The nanobody covers a mixed surface on a bacterial MoaD/ThiS family protein: strands bearing hydrophobic and polar side chains, bordered by arginines and the C-terminal tail. No binding has been measured, and all structures and outcomes here are computed predictions.

Target: MDPGTHITVQVPGPLRAYCAGARELSVSAANVQAALLDLERRYPTLYAGVCHETGAVRRHINLFVNSNNVRDLQGVDTPLAPGDVLIILPSVSGG

Starting nanobody: QVQLQESGGGLVQAGGSLRLSCAASGNISSFLMIGWYRQAPGKEREFVAAIIRKVGPIYADSVKGRFTISRDNAKNTVYLQMNSLKPEDTAVYYCASFDDDYWGQGTQVTVSS

This is the structural model for those sequences.
Amino acid sequence: MDPGTHITVQVPGPLRAYCAGARELSVSAANVQAALLDLERRYPTLYAGVCHETGAVRRHINLFVNSNNVRDLQGVDTPLAPGDVLIILPSVSGG
Amino acid sequence: QVQLQESGGGLVQAGGSLRLSCAASGNISSFLMIGWYRQAPGKEREFVAAIIRKVGPIYADSVKGRFTISRDNAKNTVYLQMNSLKPEDTAVYYCASFDDDYWGQGTQVTVSS
């Protein structure tokens, strides 16, 4: 493990059931796509809540790297640095 | 069980400002993700702004540069400073804990043209 960049994924409450109640997950990944693929491997139900089977992020899900939405960056190709925080946040609550 | 109560809504002319407050019954420093949603008539509830522990404030694109979220841990309160308000900002604003998927009762903001 840990051949890449160590980052934290922060999971909102409604999705925590899909990752054994964890609020945060440690992930080793050099970019957002690698982080999402690590989640697919370890927590496939969480991944399905974030991404379509095509690998595209669902429209109602925002991903932030630190304070920036990845849609304003390079999308899933956005690079990650050690200590970065990847935030999963629904754009629509309850729905 | 944490309770959230919004205040500070009202009627304001376009270009004006309002500050919303969210008083929490629990210790807000324990929240990983706390902030605001809003819901306009006939629309889905949408994310506005949140304070993320270890990261700080994050914003929806539609409000970035106009709204500022902050917190006062001593008063156990989260604030949303809304400047340069537009009619499109008219909505019920809900304080929300994203950790527990809780919302307050909401406070109405109406921006007249």
């Amino acid at each position: 493990m840990d051949p890449g960049t160590h980052i934290t994924v922060q999971v909102p409450g409604p999705l925590r059931a899909y990752c054994a109640g964890a609020r945060e997950l440690s992930v080793s990944a050099a970019n957002v796509q690698a982080a999402l693929l690590d989640l697919e491997r370890r927590y496939p139900t969480l991944y399905a809540g974030v991404c379509h089977e095509t690998g595209a992020v669902r429209r109602h899900i925002n991903l932030f790297v630190n304070s920036n939405n990845v849609r304003d960056l390079q999308g899933v190709d956005t690079p990650l640095a050690p200590g970065d925080v990847l935030i999963i946040l629904p754009s629509v609550s309850g729905g | 069980q944490v309770q959230l109560q919004e205040s500070g809504g009202g009627l304001v002319q376009a270009g004006g400002s309002l500050r919303l407050s969210c008083a929490a019954s629990g210790n807000i420093s324990s929240f990983l993700m706390i902030g605001w949603y809003r819901q306009a008539p006939g629309k889905e509830r949408e994310f506005v702004a949140a304070i993320i522990r270890k990261v700080g404030p994050i914003y929806a694109d539609s409000v970035k540069g106009r709204f500022t979220i902050s917190r006062d841990n001593a008063k156990n309160t989260v604030y949303l400073q809304m400047n340069s308000l537009k009619p499109e900002d008219t909505a019920v604003y809900y304080c929300a804990s994203f950790d527990d998927d809780y919302w307050g009762q909401g406070t109405q903001v109406t921006v007249s043209s």

Numbering is sequential along each chain, not by an antibody scheme. Each variant is built on and compared with the reference, the best design so far, which changes only where stated. Swaps are always in the binder.

What does threonine do in place of Ile52, a CDR2 residue that rests against target Ile87?

Prediction: The variant is a poorer predicted binder. Thr52 only grazes target Gln10, and binder Ser30 and Met33 lose contacts. Threonine seems to give up hydrophobic packing without gaining a hydrogen bond in return.

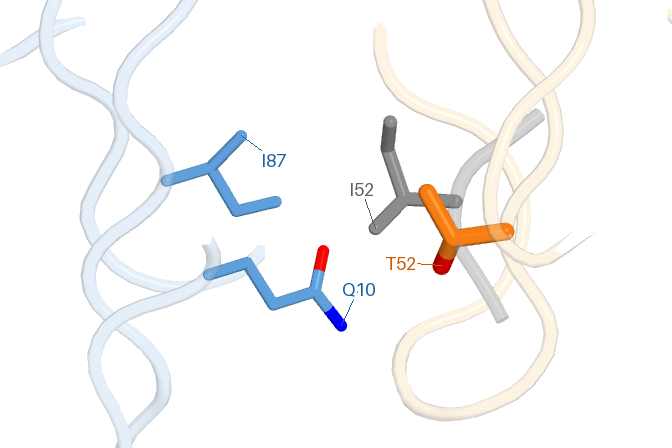
Threonine in place of Ile52 near target Gln10 and Ile87, with the old side chain gray, the new one orange and target residues blue. In every panel, a dashed line is a polar contact in that particular model; only those that persist from model to model count as bonds in the text.

What about asparagine in place of Ile52, together with glutamate in place of Asp99? In CDR3, Asp99 forms salt bridges with target Arg16 and Arg23.

Prediction: Predicted affinity increases greatly, and this variant becomes the reference. Asn52 hydrogen-bonds to target Gln10, while Glu99 keeps only the Arg23 bridge. Pairing one amide with another plausibly helps, though this variant cannot divide the credit.

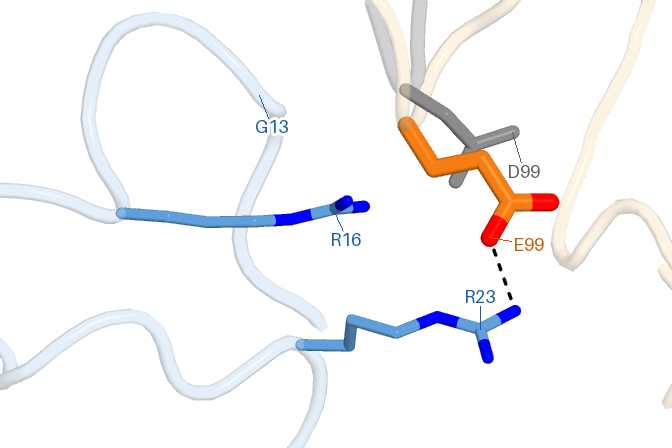
Glutamate in place of Asp99, with target Gly13, Arg16 and Arg23.

How does the design take glutamate in place of Ile58 and serine in place of Asp101? Ile58 of CDR2 lies against target Phe64 and Ser67; Asp101 of CDR3 skims target Pro14 and the tail.

Prediction: The pair is predicted to impair binding severely. No reliable binding mode emerges. A charge beside the phenylalanine ring could be costly, but either swap may be responsible.

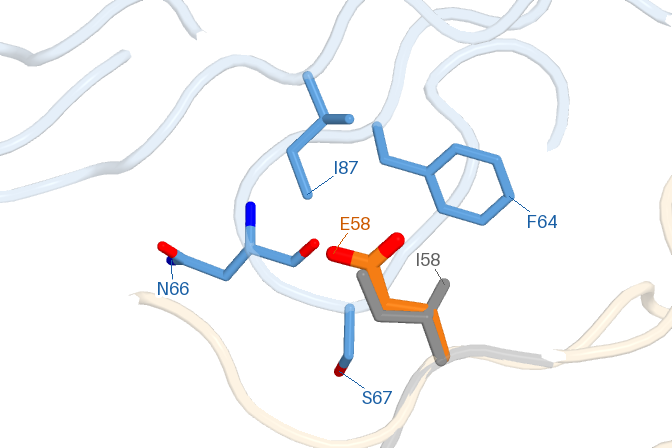
Glutamate in place of Ile58, overlaid on the reference pose, with target Phe64, Asn66, Ser67 and Ile87.

What follows from glycine in place of Asp100, a CDR3 residue with no stable target contact?

Prediction: The swap is predicted to be harmless, but brings no gain. Gly100 just brushes target Gly13 and Pro14. The aspartate apparently contributes little in this reference.

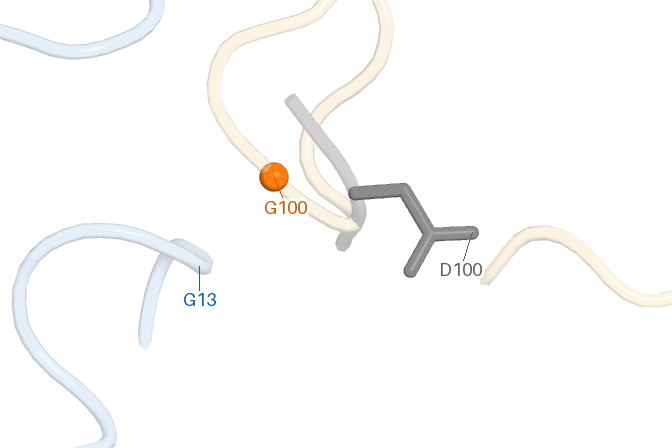
Glycine in place of Asp100, with target Gly13.

What happens with phenylalanine in place of Met33 and glycine in place of Pro57? Met33 of CDR1 touches target Leu89, and Pro57 of CDR2 grazes target Ser67.

Prediction: This variant scores far below the reference. Phe33 reaches target Ile87 and Leu89, and Gly57 still grazes Ser67, but binder Val55 and Phe98 lose contacts. The rigid ring may displace its neighbors, or glycine may loosen the loop.

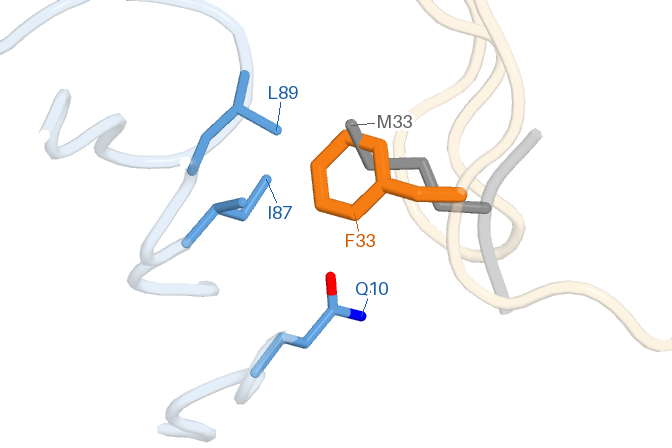
Phenylalanine in place of Met33, with target Gln10, Ile87 and Leu89.

What is the effect of phenylalanine in place of Val55, which sits in CDR2 against target Asn66, Ser67 and Val85?

Prediction: Predicted affinity decreases sharply. The ring keeps Asn66 and Ser67 but misses Val85, and binder Lys54 loses its salt bridge to target Glu24. The site probably lacks room for an aromatic group.

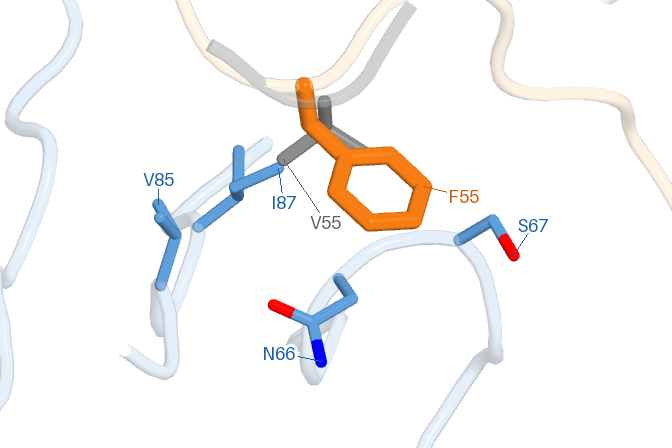
Phenylalanine in place of Val55, with target Asn66, Ser67, Val85 and Ile87.

How does arginine fare in place of Lys54, the CDR2 residue that pairs with target Glu24 and leans on target Val85?

Prediction: It scores about level with the reference. Arg54 keeps both interactions and also touches target Thr8. Either long, positive side chain seems to serve.

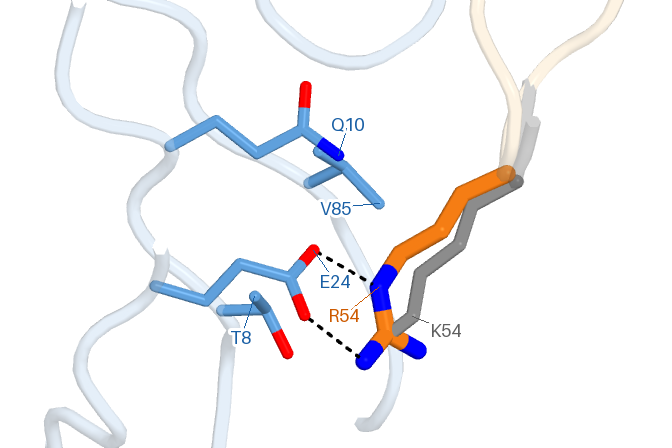
Arginine in place of Lys54, with target Thr8, Gln10, Glu24 and Val85.

And glycine in place of Lys54, at that same site beside target Glu24 and Val85?

Prediction: The swap is predicted to be harmful. Gly54 makes no lasting contact, and binder Leu32 slips off target Arg23. Losing the charge pair and packing is the likely cost, perhaps along with added loop flexibility.

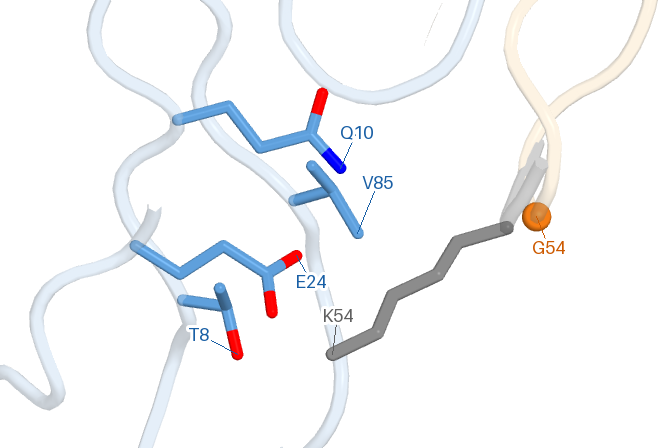
Glycine in place of Lys54, with target Thr8, Gln10, Glu24 and Val85.

What comes of glutamate in place of Phe98? This CDR3 residue contacts target Gln10 to Pro12 and Ile87 to Leu89, and its backbone hydrogen-bonds to target Gly13.

Prediction: The variant is a better predicted binder and becomes the reference. Glu98 keeps the backbone bond and forms salt bridges with target Arg16 and Arg23, while binder Glu99 gives up its Arg23 bridge and Asp100 settles against target Pro14. Engaging both arginines appears to be worth more than the ring's broad packing.

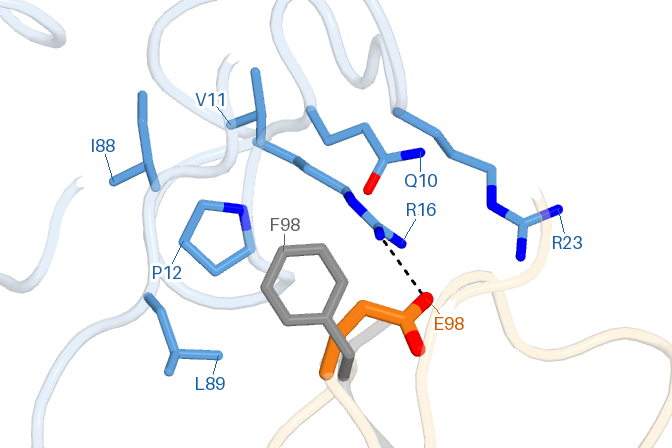
Glutamate in place of Phe98, with target residues including Gln10, Arg16, Arg23 and Leu89.

What about histidine in place of Ser30 with tyrosine in place of Asn52? Ser30 of CDR1 hydrogen-bonds through its backbone to target Arg23, and Asn52 bonds to target Gln10.

Prediction: Together they are predicted to be very harmful. The binder's placement becomes too uncertain to read contacts from. Tyrosine may be too bulky for the asparagine's site, although histidine could share the blame.

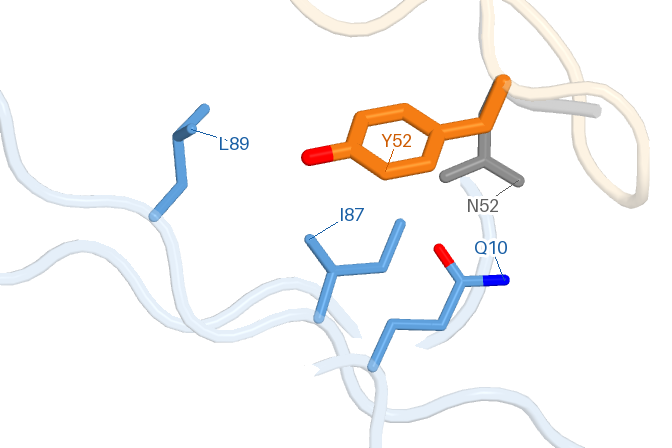
Tyrosine in place of Asn52, with target Gln10, Ile87 and Leu89.

How does methionine do in place of Asn52, the partner of target Gln10?

Prediction: It scores far below the reference. Met52 lies against target Ile87, and the hydrogen bond is gone. New bonds appear elsewhere, but binder Phe47 leaves target Phe64 and binder Glu44 parts from target Arg59. Hydrophobic contact seems a poor substitute for the amide pairing.

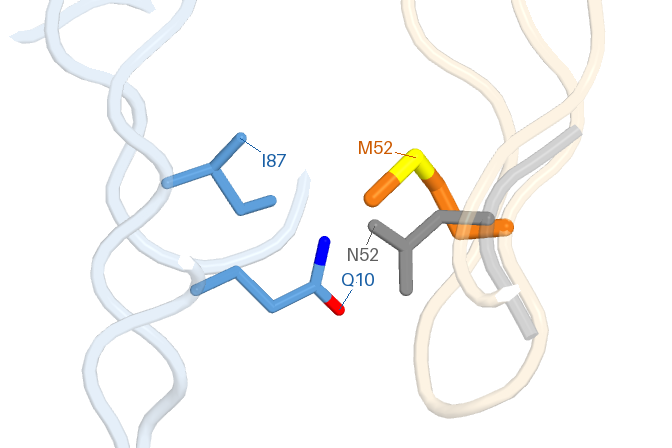
Methionine in place of Asn52, with target Gln10 and Ile87.

What results from leucine in place of Ile58 plus aspartate in place of Glu98? Ile58 covers target Phe64 and Ser67, and Glu98 engages target Gly13, Arg16 and Arg23.

Prediction: Predicted affinity is essentially unchanged. Leu58 keeps its partners and adds target Ile87; the shorter Asp98 holds Gly13 and Arg16 but not Arg23. Both swaps preserve the side chain's character, though a gain from one could mask a loss from the other.

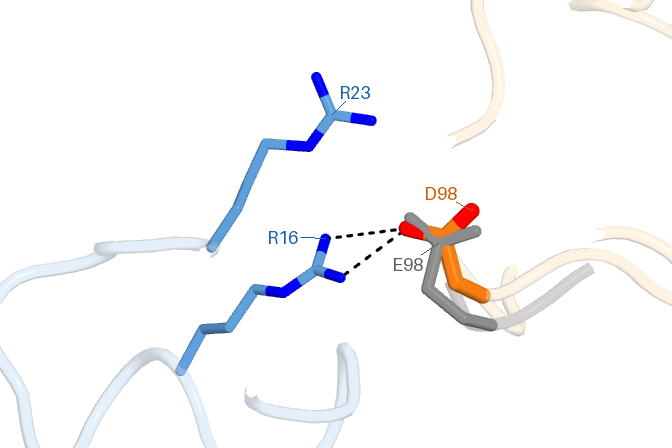
Aspartate in place of Glu98, with target Arg16 and Arg23.

What does alanine do in place of Glu98, which bridges the two target arginines?

Prediction: This is a much poorer predicted binder. Ala98 has no stable contact, losing even the backbone bond to target Gly13. With neither an acid nor a large packing surface, it probably cannot hold this part of CDR3 down.

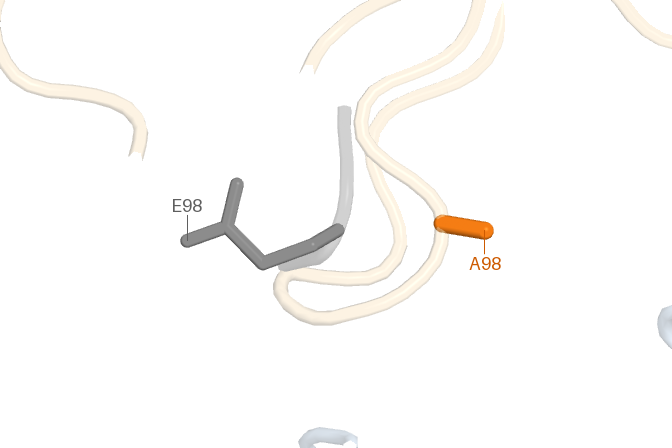
Alanine in place of Glu98, with the reference binder overlaid on the variant's pose and no target residue near enough to draw.

How does phenylalanine in place of Leu32 combine with asparagine in place of Asp100? Leu32 of CDR1 rests on target Gln10, Arg23 and Glu24, and Asp100 on target Pro14.

Prediction: The combination is predicted to impair binding greatly. Phe32 keeps the leucine's partners, but Asn100 loses Pro14 and binder Ser30 loses its bond to target Arg23. The ring may crowd CDR1, or the lost charge may matter; the two are not separated.

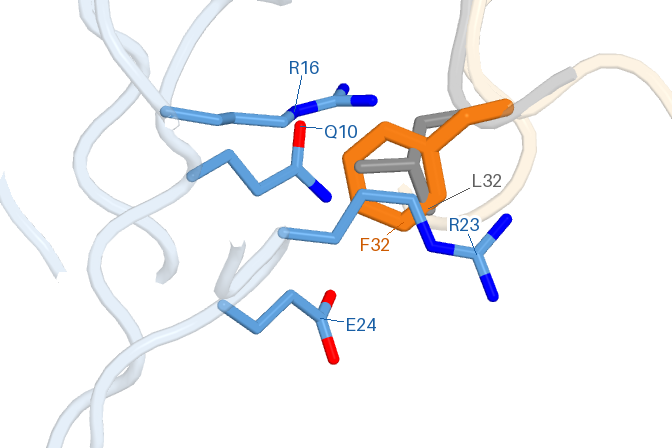
Phenylalanine in place of Leu32, with target Gln10, Arg16, Arg23 and Glu24.

What about isoleucine in place of Leu32, against target Gln10, Arg23 and Glu24?

Prediction: The variant and the reference score about alike. Ile32 touches the same residues, and binder Glu99 regains its bridge to target Arg23 without evident benefit. An aliphatic side chain of equal size seems to fit equally well.

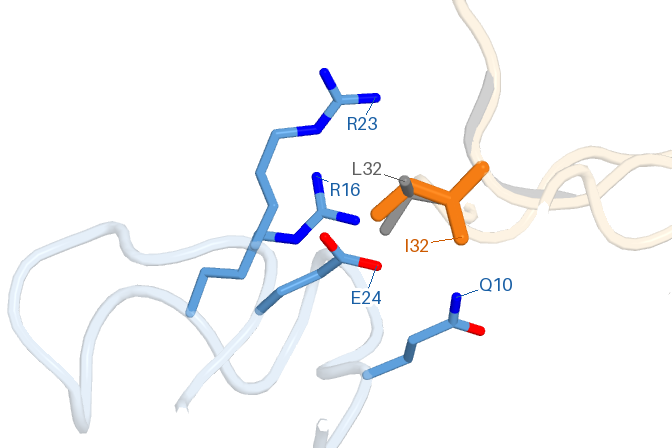
Isoleucine in place of Leu32, with target Gln10, Arg16, Arg23 and Glu24.

With Glu98 now present, what does glycine do in place of Lys54, which still contacts target Glu24 and Val85?

Prediction: Predicted affinity decreases here too. Gly54 again holds nothing steadily, suggesting that the salt bridges in CDR3 do not make the lysine redundant.

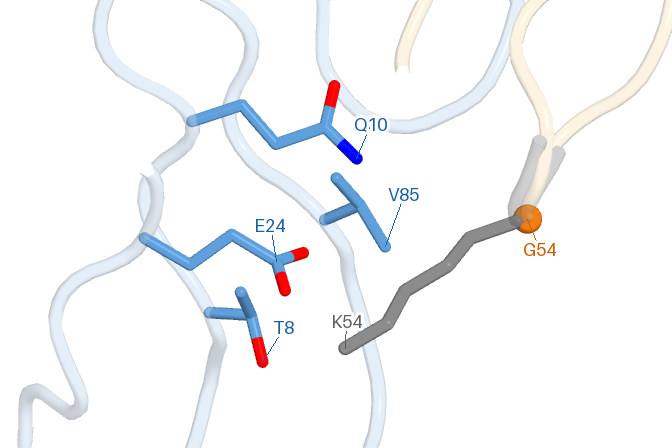
Glycine in place of Lys54, with target Thr8, Gln10, Glu24 and Val85.

What happens with tyrosine in place of Leu32 and isoleucine in place of Val55? Leu32 meets target Gln10, Arg23 and Glu24; Val55 meets target Asn66, Ser67 and Val85.

Prediction: The variant is a far poorer predicted binder. Both positions keep their partners, and Tyr32 adds hydrogen bonds to Gln10 and Glu24, yet binder Ser30 and Glu98 lose their bonds to target Arg23. The ring may disturb that arginine, as Phe32 may have, but Ile55 cannot be cleared.

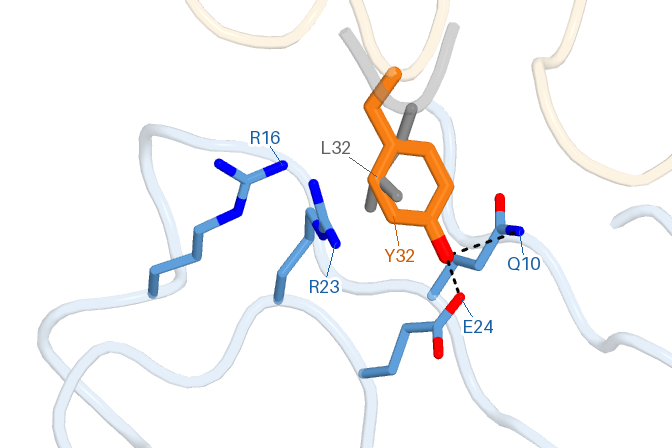
Tyrosine in place of Leu32, with target Gln10, Arg16, Arg23 and Glu24.

How does threonine fare in place of Asn52, which hydrogen-bonds to target Gln10?

Prediction: The swap is predicted to be very harmful, despite new polar contacts elsewhere. Thr52 merely brushes target Ile87. Although polar, it is probably too short to bond with Gln10.

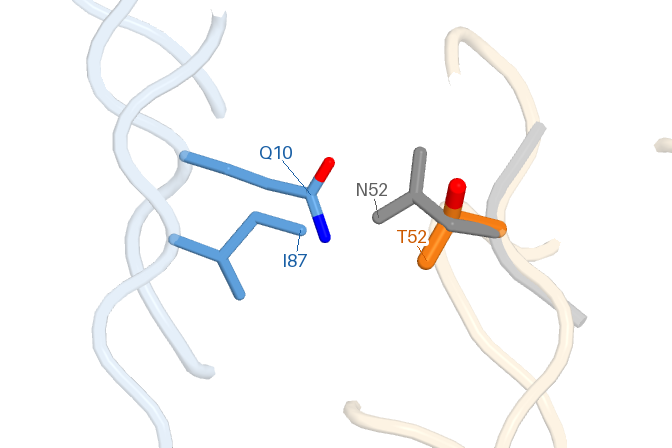
Threonine in place of Asn52, with target Gln10 and Ile87.

The best design overall carries asparagine in place of Ile52, glutamate in place of Phe98 and glutamate in place of Asp99. It is a far better predicted binder than the start, and its interface is modelled with confidence.

Final nanobody: QVQLQESGGGLVQAGGSLRLSCAASGNISSFLMIGWYRQAPGKEREFVAAINRKVGPIYADSVKGRFTISRDNAKNTVYLQMNSLKPEDTAVYYCASEEDDYWGQGTQVTVSS

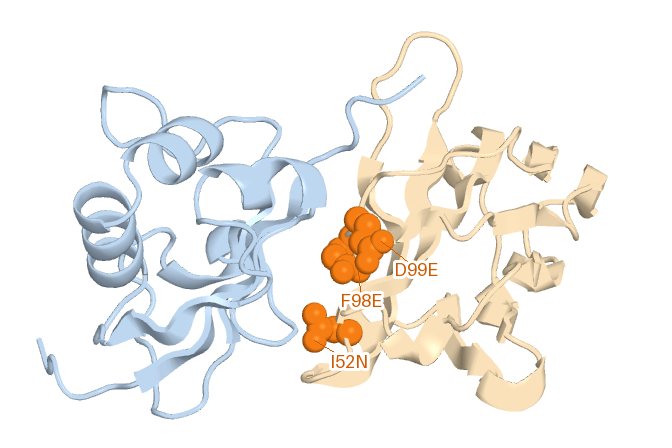
The whole final complex, with the target pale blue, the binder pale orange and side chains that differ from the start as orange spheres.

For this target, the predictions favor polar partners placed around a compact hydrophobic patch. Binder position 52 does best with asparagine facing target Gln10. Position 98 favors an acid beside target Arg16 and Arg23, with glutamate reaching both, and position 54 favors lysine or arginine opposite target Glu24. Glu99 is carried along without a steady final contact, so its own value is uncertain.

The packing comes from binder Met33 and Phe47 over target Phe64, Ile87 and Leu89, with Val55 and leucine or isoleucine at 32 and 58. The predictions argue against threonine or methionine at 52, glycine at 54, alanine at 98 and phenylalanine at 55. Rings at 30, 32, 33 or 52 and an acid at 58 are also suspect, though each appears only alongside another swap.